Side-chain edits in a minibinder designed against soluble epoxide hydrolase

The target was a soluble epoxide hydrolase from Pseudomonadota, or possibly one domain of it. Its site consisted of a strand edge, open to backbone pairing, with largely hydrophobic helical surfaces on either side. All structures and binding outcomes described here were computed, not measured.

Target sequence: MGHDVGMWIGYAMASDFPQAVERLVLTEAVIPGLAPPPPIFVAPEENIFLWHFMFNQLVDLPETLTHGRESQYLNYIFNRWSHRRDRVAAEVYIAAYSTPGGLRAGFEYYRAIPETIRQNQLRAQTPLTMPVLTIGAEHATGNAPLATLQGNAHDLRGETVADCGHFITEESHEVFIALIVPFLSEGTRYAA

Starting sequence of the 63-residue binder: MERRLLLLNDDRVIVVRVRDDDLEEKIREFAERNGLTVRPVDLDDDGDAKEIRDILSEYYRRR

Structure prediction before any mutation:
Amino acid sequence: MGHDVGMWIGYAMASDFPQAVERLVLTEAVIPGLAPPPPIFVAPEENIFLWHFMFNQLVDLPETLTHGRESQYLNYIFNRWSHRRDRVAAEVYIAAYSTPGGLRAGFEYYRAIPETIRQNQLRAQTPLTMPVLTIGAEHATGNAPLATLQGNAHDLRGETVADCGHFITEESHEVFIALIVPFLSEGTRYAA
Amino acid sequence: MERRLLLLNDDRVIVVRVRDDDLEEKIREFAERNGLTVRPVDLDDDGDAKEIRDILSEYYRRR
């Protein structure tokens, strides 16, 4: 089960089953196929958020190179993608993934990106009809989640969490909840 | 009747409206395959906002 690639699953579900999805909150995601792919020659500080797309999709090599070094691989990500690193319980995640084959499922999701792009380009022909709230972090994706869905959702809103890195629910869960509860509560009263 | 489910992980919240048991089963299978936690929410009056807040606070505090 790939944690990072799971970010794209909400869009797919909402597009494939629009009659079932009432509201959608997406955090810290750029959706493959909806936005132009990033360039390959970027500044080093941009590459911090991009290199794993190229590395994780390689056949066999990511598993080979991370075997016995899962903590080094994951700590780089947690250290570089966090703004409030002390709030991110990275050691819990690292312990969970440091078993034999623990990172394989994550790599397989990246290997699936070309098919994900193909599917999402078909989905984009029909914009989402339910309300969508995107949330980005100031020190990570910022406005990119909103931008990736511009033109692909009829009721689209975006928020950016200040002073926060990629792991919003760990770094600023109270702010995150305060942003999404009003949105999730809209129209909760049904007169039937 | 209609039921509302929250599908949660660290990256997303999806509110799903379920009208029958066949759809609910498919949604729960989807959630299991994709590492999403399922939490039912009542479609009651003014309690929905508080209930949603309580569910989210418990889930995100120290999962």

In the starting model, binder residues D11 to R17, comprising the second strand and the adjoining loop position, paired with the target backbone between A20 and T27. The binder's first helix covered target I9, M13 and A20, and its second helix lay along target F176 to T188. Each trial was compared with the parent sequence, meaning the best design up to that point.

Trial 1 combined R12S and A49Y, and predicted binding deteriorated sharply. Binder R12 had rested on target G6 and hydrogen-bonded to its backbone, whereas serine only grazed that region. Binder Y49 reached target V181, which alanine had hardly met, but the same helix lost contacts from D48 to target T188 and from L56 to target I177. The bulky ring may have disturbed the seating of this helix, although the two edits were not separated. Neither was kept.

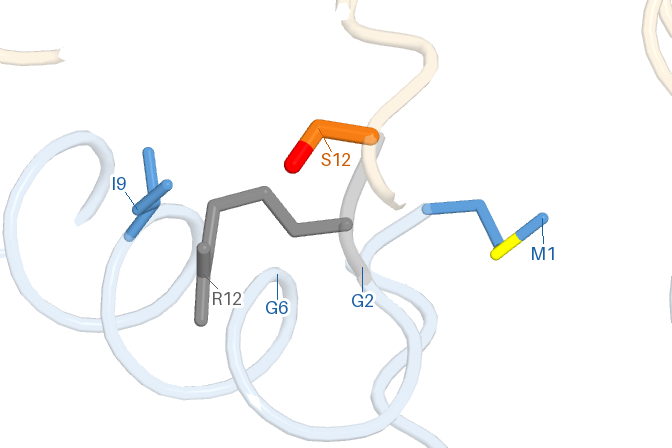
R12S near target M1, G2, G6 and I9, with the old binder laid onto the new pose and the old side chain in gray, the new one in orange and target residues in blue. The close-ups each come from a single predicted structure, whose polar contacts are dashed; some don't hold up in repeat predictions, and the text doesn't count them.

Trial 2 introduced R4T and I52Q, with which the target was expected to find the binder a far looser partner. In the parent sequence, R4 formed a salt bridge with target E22, and I52 lay against target L184. The variant could not be placed reliably, so its contacts were unknown. Removing a charge pair and putting a polar amide against a leucine were both plausible costs, and the edits were discarded.

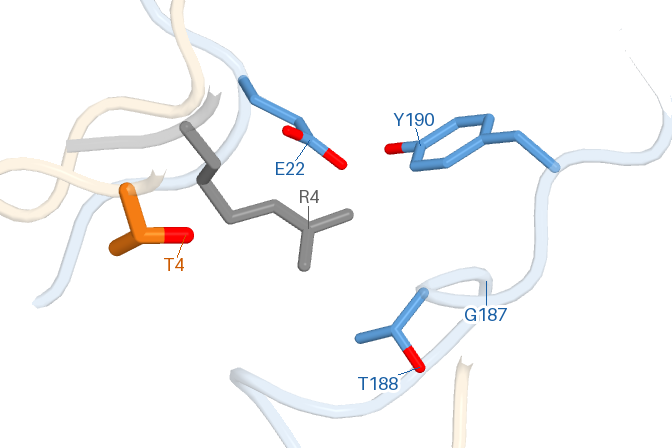
R4T with target E22, G187, T188 and Y190, the variant laid onto the earlier design's pose.

In trial 3, the variant carrying R17E and I27L was predicted to bind much less avidly than the parent sequence. Binder R17 had paired through its backbone with target A20. Glutamate lost that bond and brought a negative charge close to target E22, while binder L27 met target M13 as isoleucine had. At the other end of the paired segment, binder D11 lost its backbone pairing with target T27. Charge repulsion seemed the likelier cause, though a cost from leucine could not be excluded. The starting design remained the parent sequence.

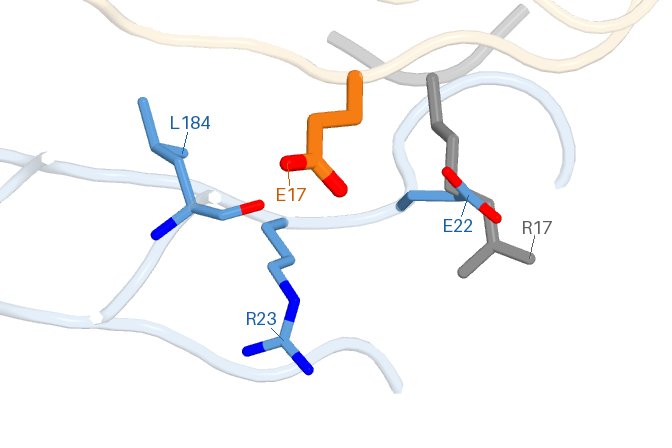
R17E with target E22, R23 and L184, the old binder laid onto the new pose.

In trial 4, D11G and S57E together were computed to be beneficial for binding. Binder G11 preserved the backbone hydrogen bonds to target T27, which needed no side chain. Binder E57 settled against target I177, which serine had only brushed, while binder D10 lost a hydrogen bond to target Y93. Glycine may have eased the turn into the strand, and the methylene groups of glutamate may have covered the isoleucine better. Both edits were carried forward.

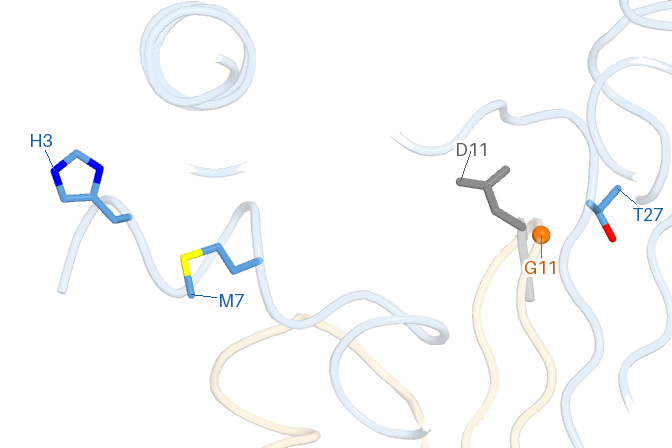
D11G with target H3, M7 and T27.

Trial 5 paired R12A with I27V, and the takeaway was that predicted binding improved. Binder R12, which in this parent sequence lay against target L26, gave way to an alanine with only glancing contacts. Binder V27 engaged target M13 and F17, where isoleucine had by now only skimmed M13. Binder N9 also gained a hydrogen bond to the backbone of target G6, although G11 lost one of its bonds to target T27. The smaller side chains may have let the binder sit closer to the target helix. Both entered the parent sequence.

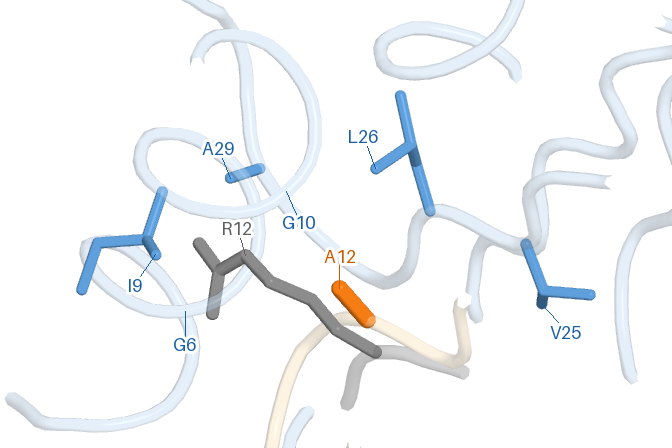
R12A with target G6, I9, G10, V25, L26 and A29.

With L7V and R17N engineered in for trial 6, the target was expected to find the binder an essentially unchanged partner. Binder V7 still met target M13. Binder N17 kept the backbone pairing with target A20 and replaced the salt bridge to target E22 with a hydrogen bond. Set beside trial 3, this suggested that position 17 could accept a neutral polar residue more readily than an acidic one. The edits were not adopted.

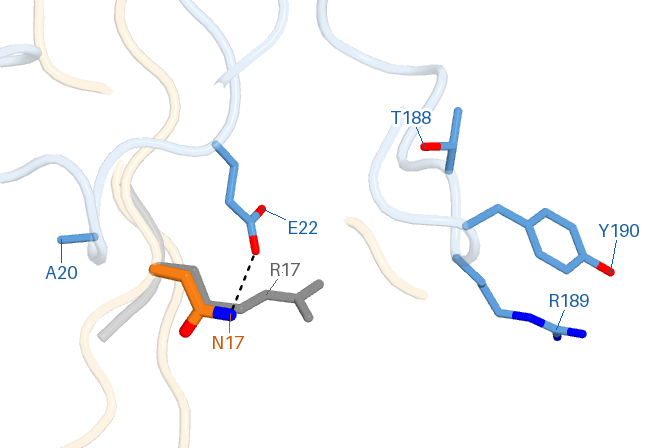
R17N with target A20, E22, T188, R189 and Y190.

The V13W and L23Q variant of trial 7 was predicted to bind about as well as the parent sequence. Binder V13 had contacted target V25 and L184. Tryptophan kept the backbone pairing and contact with V25 and extended to target T27, T169, F176 and I180. Binder Q23, however, largely gave up the hold that leucine had on target Q19 and A20. A gain at one position may have offset a loss at the other, or neither may have mattered much. The parent sequence was retained.

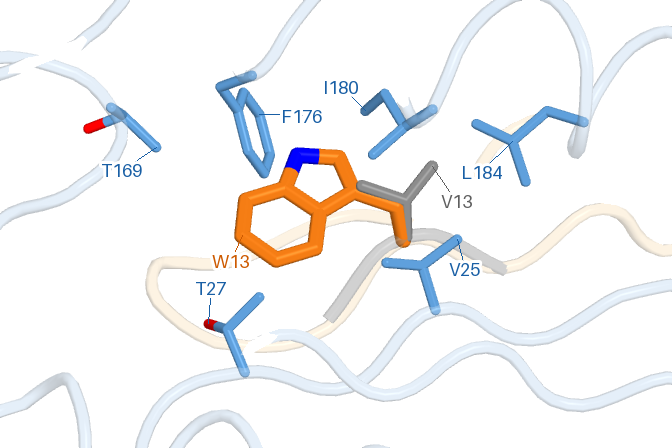
V13W with target V25, T27, T169, F176, I180 and L184.

In trial 8, I14V and R63L were modelled as neutral for binding. Binder V14, one carbon smaller than isoleucine, still touched target V21 and L24 but no longer reached M13. Binder R63 had been only marginally in contact with target A89 and E170, and leucine found no stable partner. The slightly reduced hydrophobic contact appeared tolerable, and neither edit was kept.

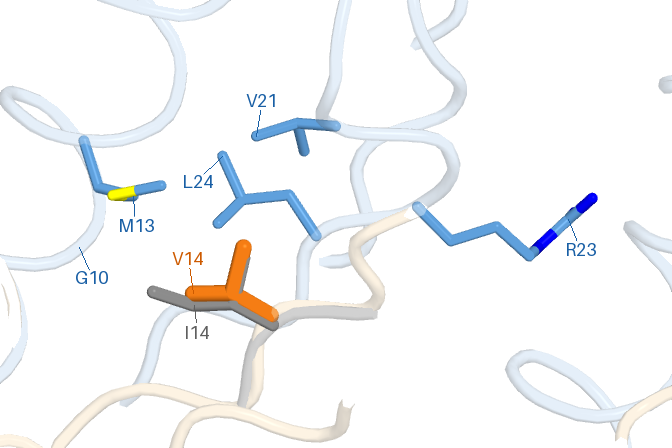
I14V with target G10, M13, V21, R23 and L24.

Trial 9 brought together V15L, K26R, D48L and R62S, and predicted binding improved. Binder L48 rested on target S185, where aspartate had no lasting contact in the parent sequence. Binder L15 preserved the backbone pairing with target E22 and R23, but its side chain left target R23 and L184, while binder V13 shifted from target L184 to I180. Binder R26 lay on target F17 as lysine had, and position 62 stayed clear of the target. Replacing a charge with a nonpolar contact at position 48 was a plausible source of the gain, but no variant isolated it. All four edits were carried forward.

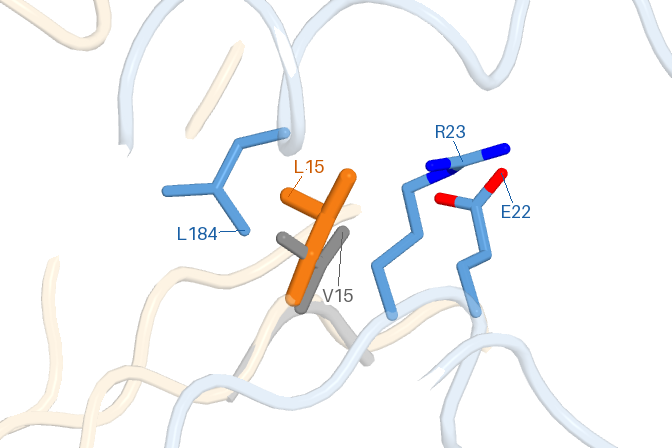
V15L with target E22, R23 and L184.

Trial 10 introduced D10G and D45E, which were expected to make the binder neither a tighter nor a looser partner. Glycine at binder position 10 gave up most of the contact with target H3. Binder E45 stayed against target T188 and added a hydrogen bond to it. Such loop contacts may be worth little because water competes for the same polar groups. The parent sequence was unchanged.

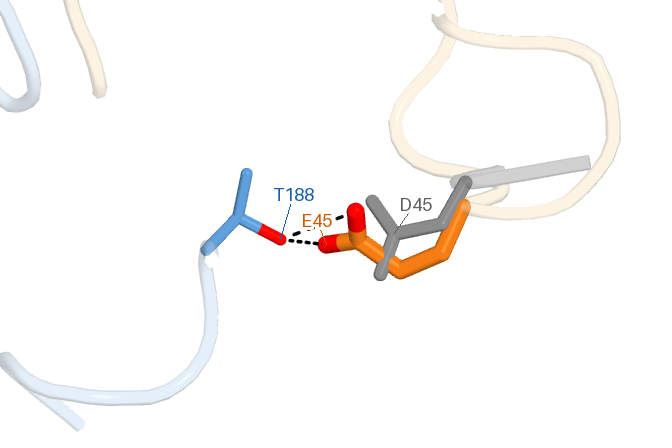
D45E with target T188.

In trial 11, the variant with M1S, N9R, D10E and R53E was predicted to bind about as avidly as the parent sequence. Binder R9 lost the hydrogen bond from asparagine to the backbone of target G6 but lay along both G6 and I9. Binder E10 gained hydrogen bonds to target H3 and T169. Binder E53 touched target V181 as arginine had, and position 1 stayed outside the interface. These exchanges brought no evident net benefit and were set aside.

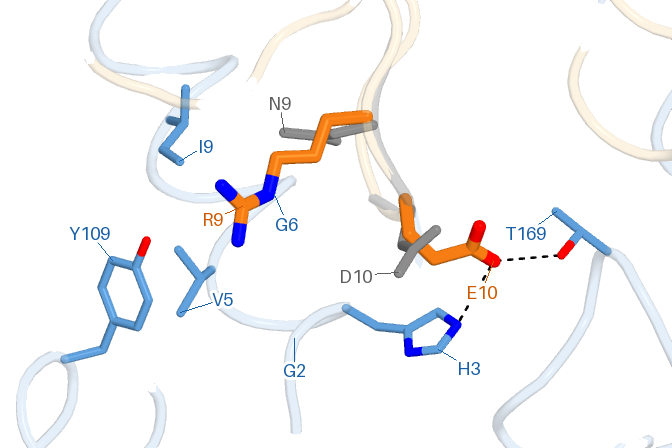
N9R and D10E with target G2, H3, V5, G6, I9, Y109 and T169.

In trial 12, A49G and R53E were computed to be neutral relative to the parent sequence. Binder position 49 only skirted target V181 and S185, whether as alanine or glycine. Position 53 kept its contact with target V181 despite the charge reversal, which suggested that the aliphatic stem mattered more there than the charged tip. Neither edit was adopted.

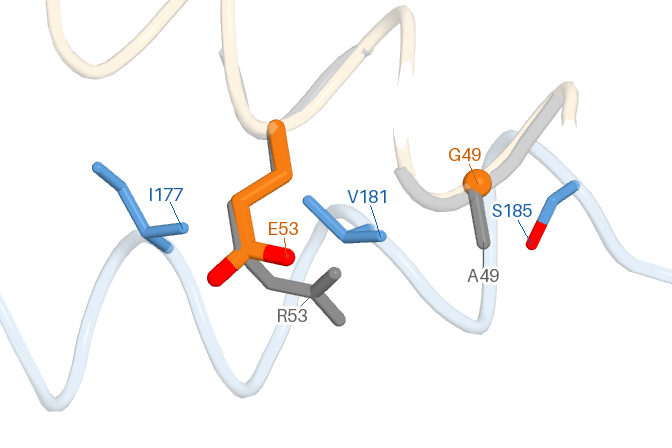
R53E and A49G with target I177, V181 and S185.

For L7I and E57Y, tested in trial 13, the takeaway was that predicted binding held steady. Binder I7 maintained the contact with target M13. Binder Y57 kept the contact with target I177 and spread onto H173 and E174, and binder Y60 also reached target H173. The contacts did not explain why this wider coverage brought no gain, and the parent sequence stood.

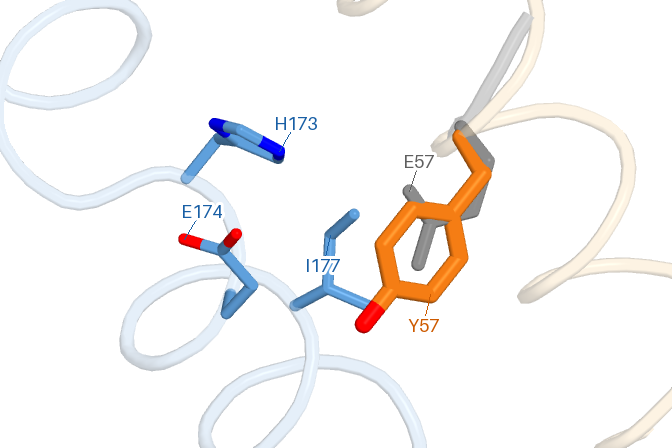
E57Y with target H173, E174 and I177.

With N9R and R53E built in for trial 14, the target was expected to find the binder much the same partner. As in trial 11, binder R9 exchanged the hydrogen bond to target G6 for contact with target I9, E53 stayed on target V181, and E57 moved from target I177 to H173. The matching result implied that M1S and D10E had together contributed little in that trial. The edits were not kept.

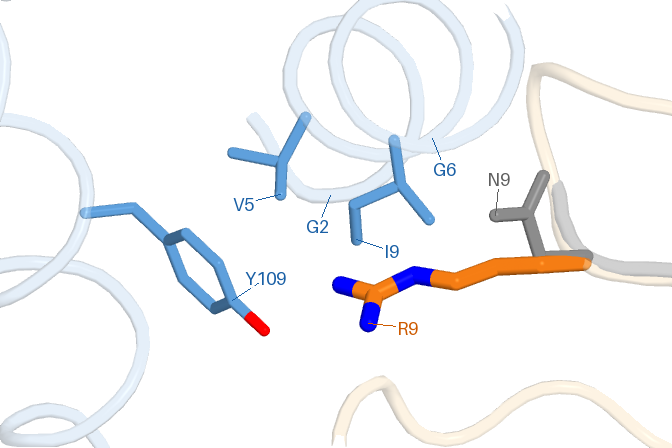
N9R with target G2, V5, G6, I9 and Y109.

In trial 15, the variant carrying R4Y, L23V, L36K and E57P was predicted to bind far less avidly than the parent sequence. Binder Y4 lost the salt bridge to target E22, and P57 left target I177. The whole binder shifted, and its N9 came away from target G6. Binder V23 still met target A20, while K36 stayed on target I9 and added a hydrogen bond to target Y109. Proline lacks the amide hydrogen that a helix needs, so distortion of the second helix and the lost charge pair were the likeliest causes, though neither was isolated. The variant was discarded.

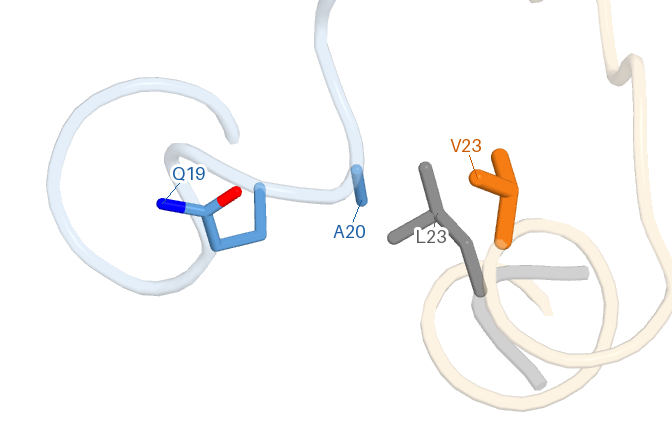
L23V with target Q19 and A20, the old binder laid onto the new pose.

The best design overall came from trial 9. It carried D11G, R12A, V15L, K26R, I27V, D48L, S57E and R62S, had a confidently modelled interface and was predicted to bind far better than the starting design.

Final sequence: MERRLLLLNDGAVILVRVRDDDLEERVREFAERNGLTVRPVDLDDDGLAKEIRDILEEYYRSR

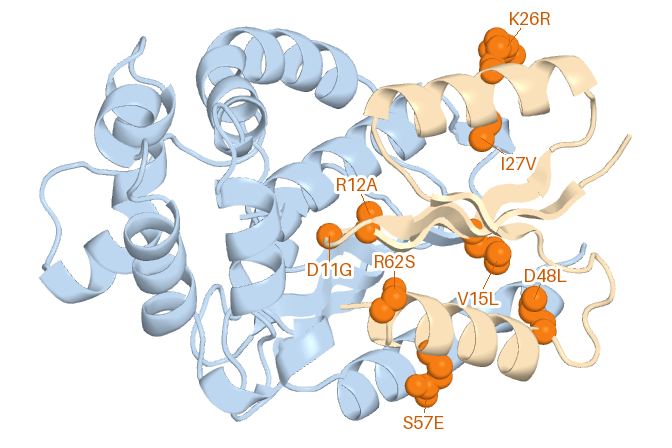
The whole final complex, with the target in pale blue, the binder in pale orange and the side chains that differ from the start as orange spheres.

Taken together, the predictions favored a binder whose positions 11, 13, 15 and 17 paired with the target backbone from T27 to A20, with hydrophobic side chains at 13 to 16 and small residues at 11 and 12. Near target E22 they favored arginine at binder position 4 and arginine or asparagine at 17. On one flank, nonpolar residues at binder positions 7, 23, 27 and 30 covered target I9, M13, F17 and A20. On the other, an intact helix presented L48, I52, L56 and Y60, along with long side chains at 53 and 57, to the target surface from F176 to S185. Binder positions 9, 10 and 53 tolerated changes of charge. The changes to avoid, each seen only alongside other edits, were loss of R4, an acidic residue at 17, a bulky ring at 49, a polar residue at 52 and proline at 57.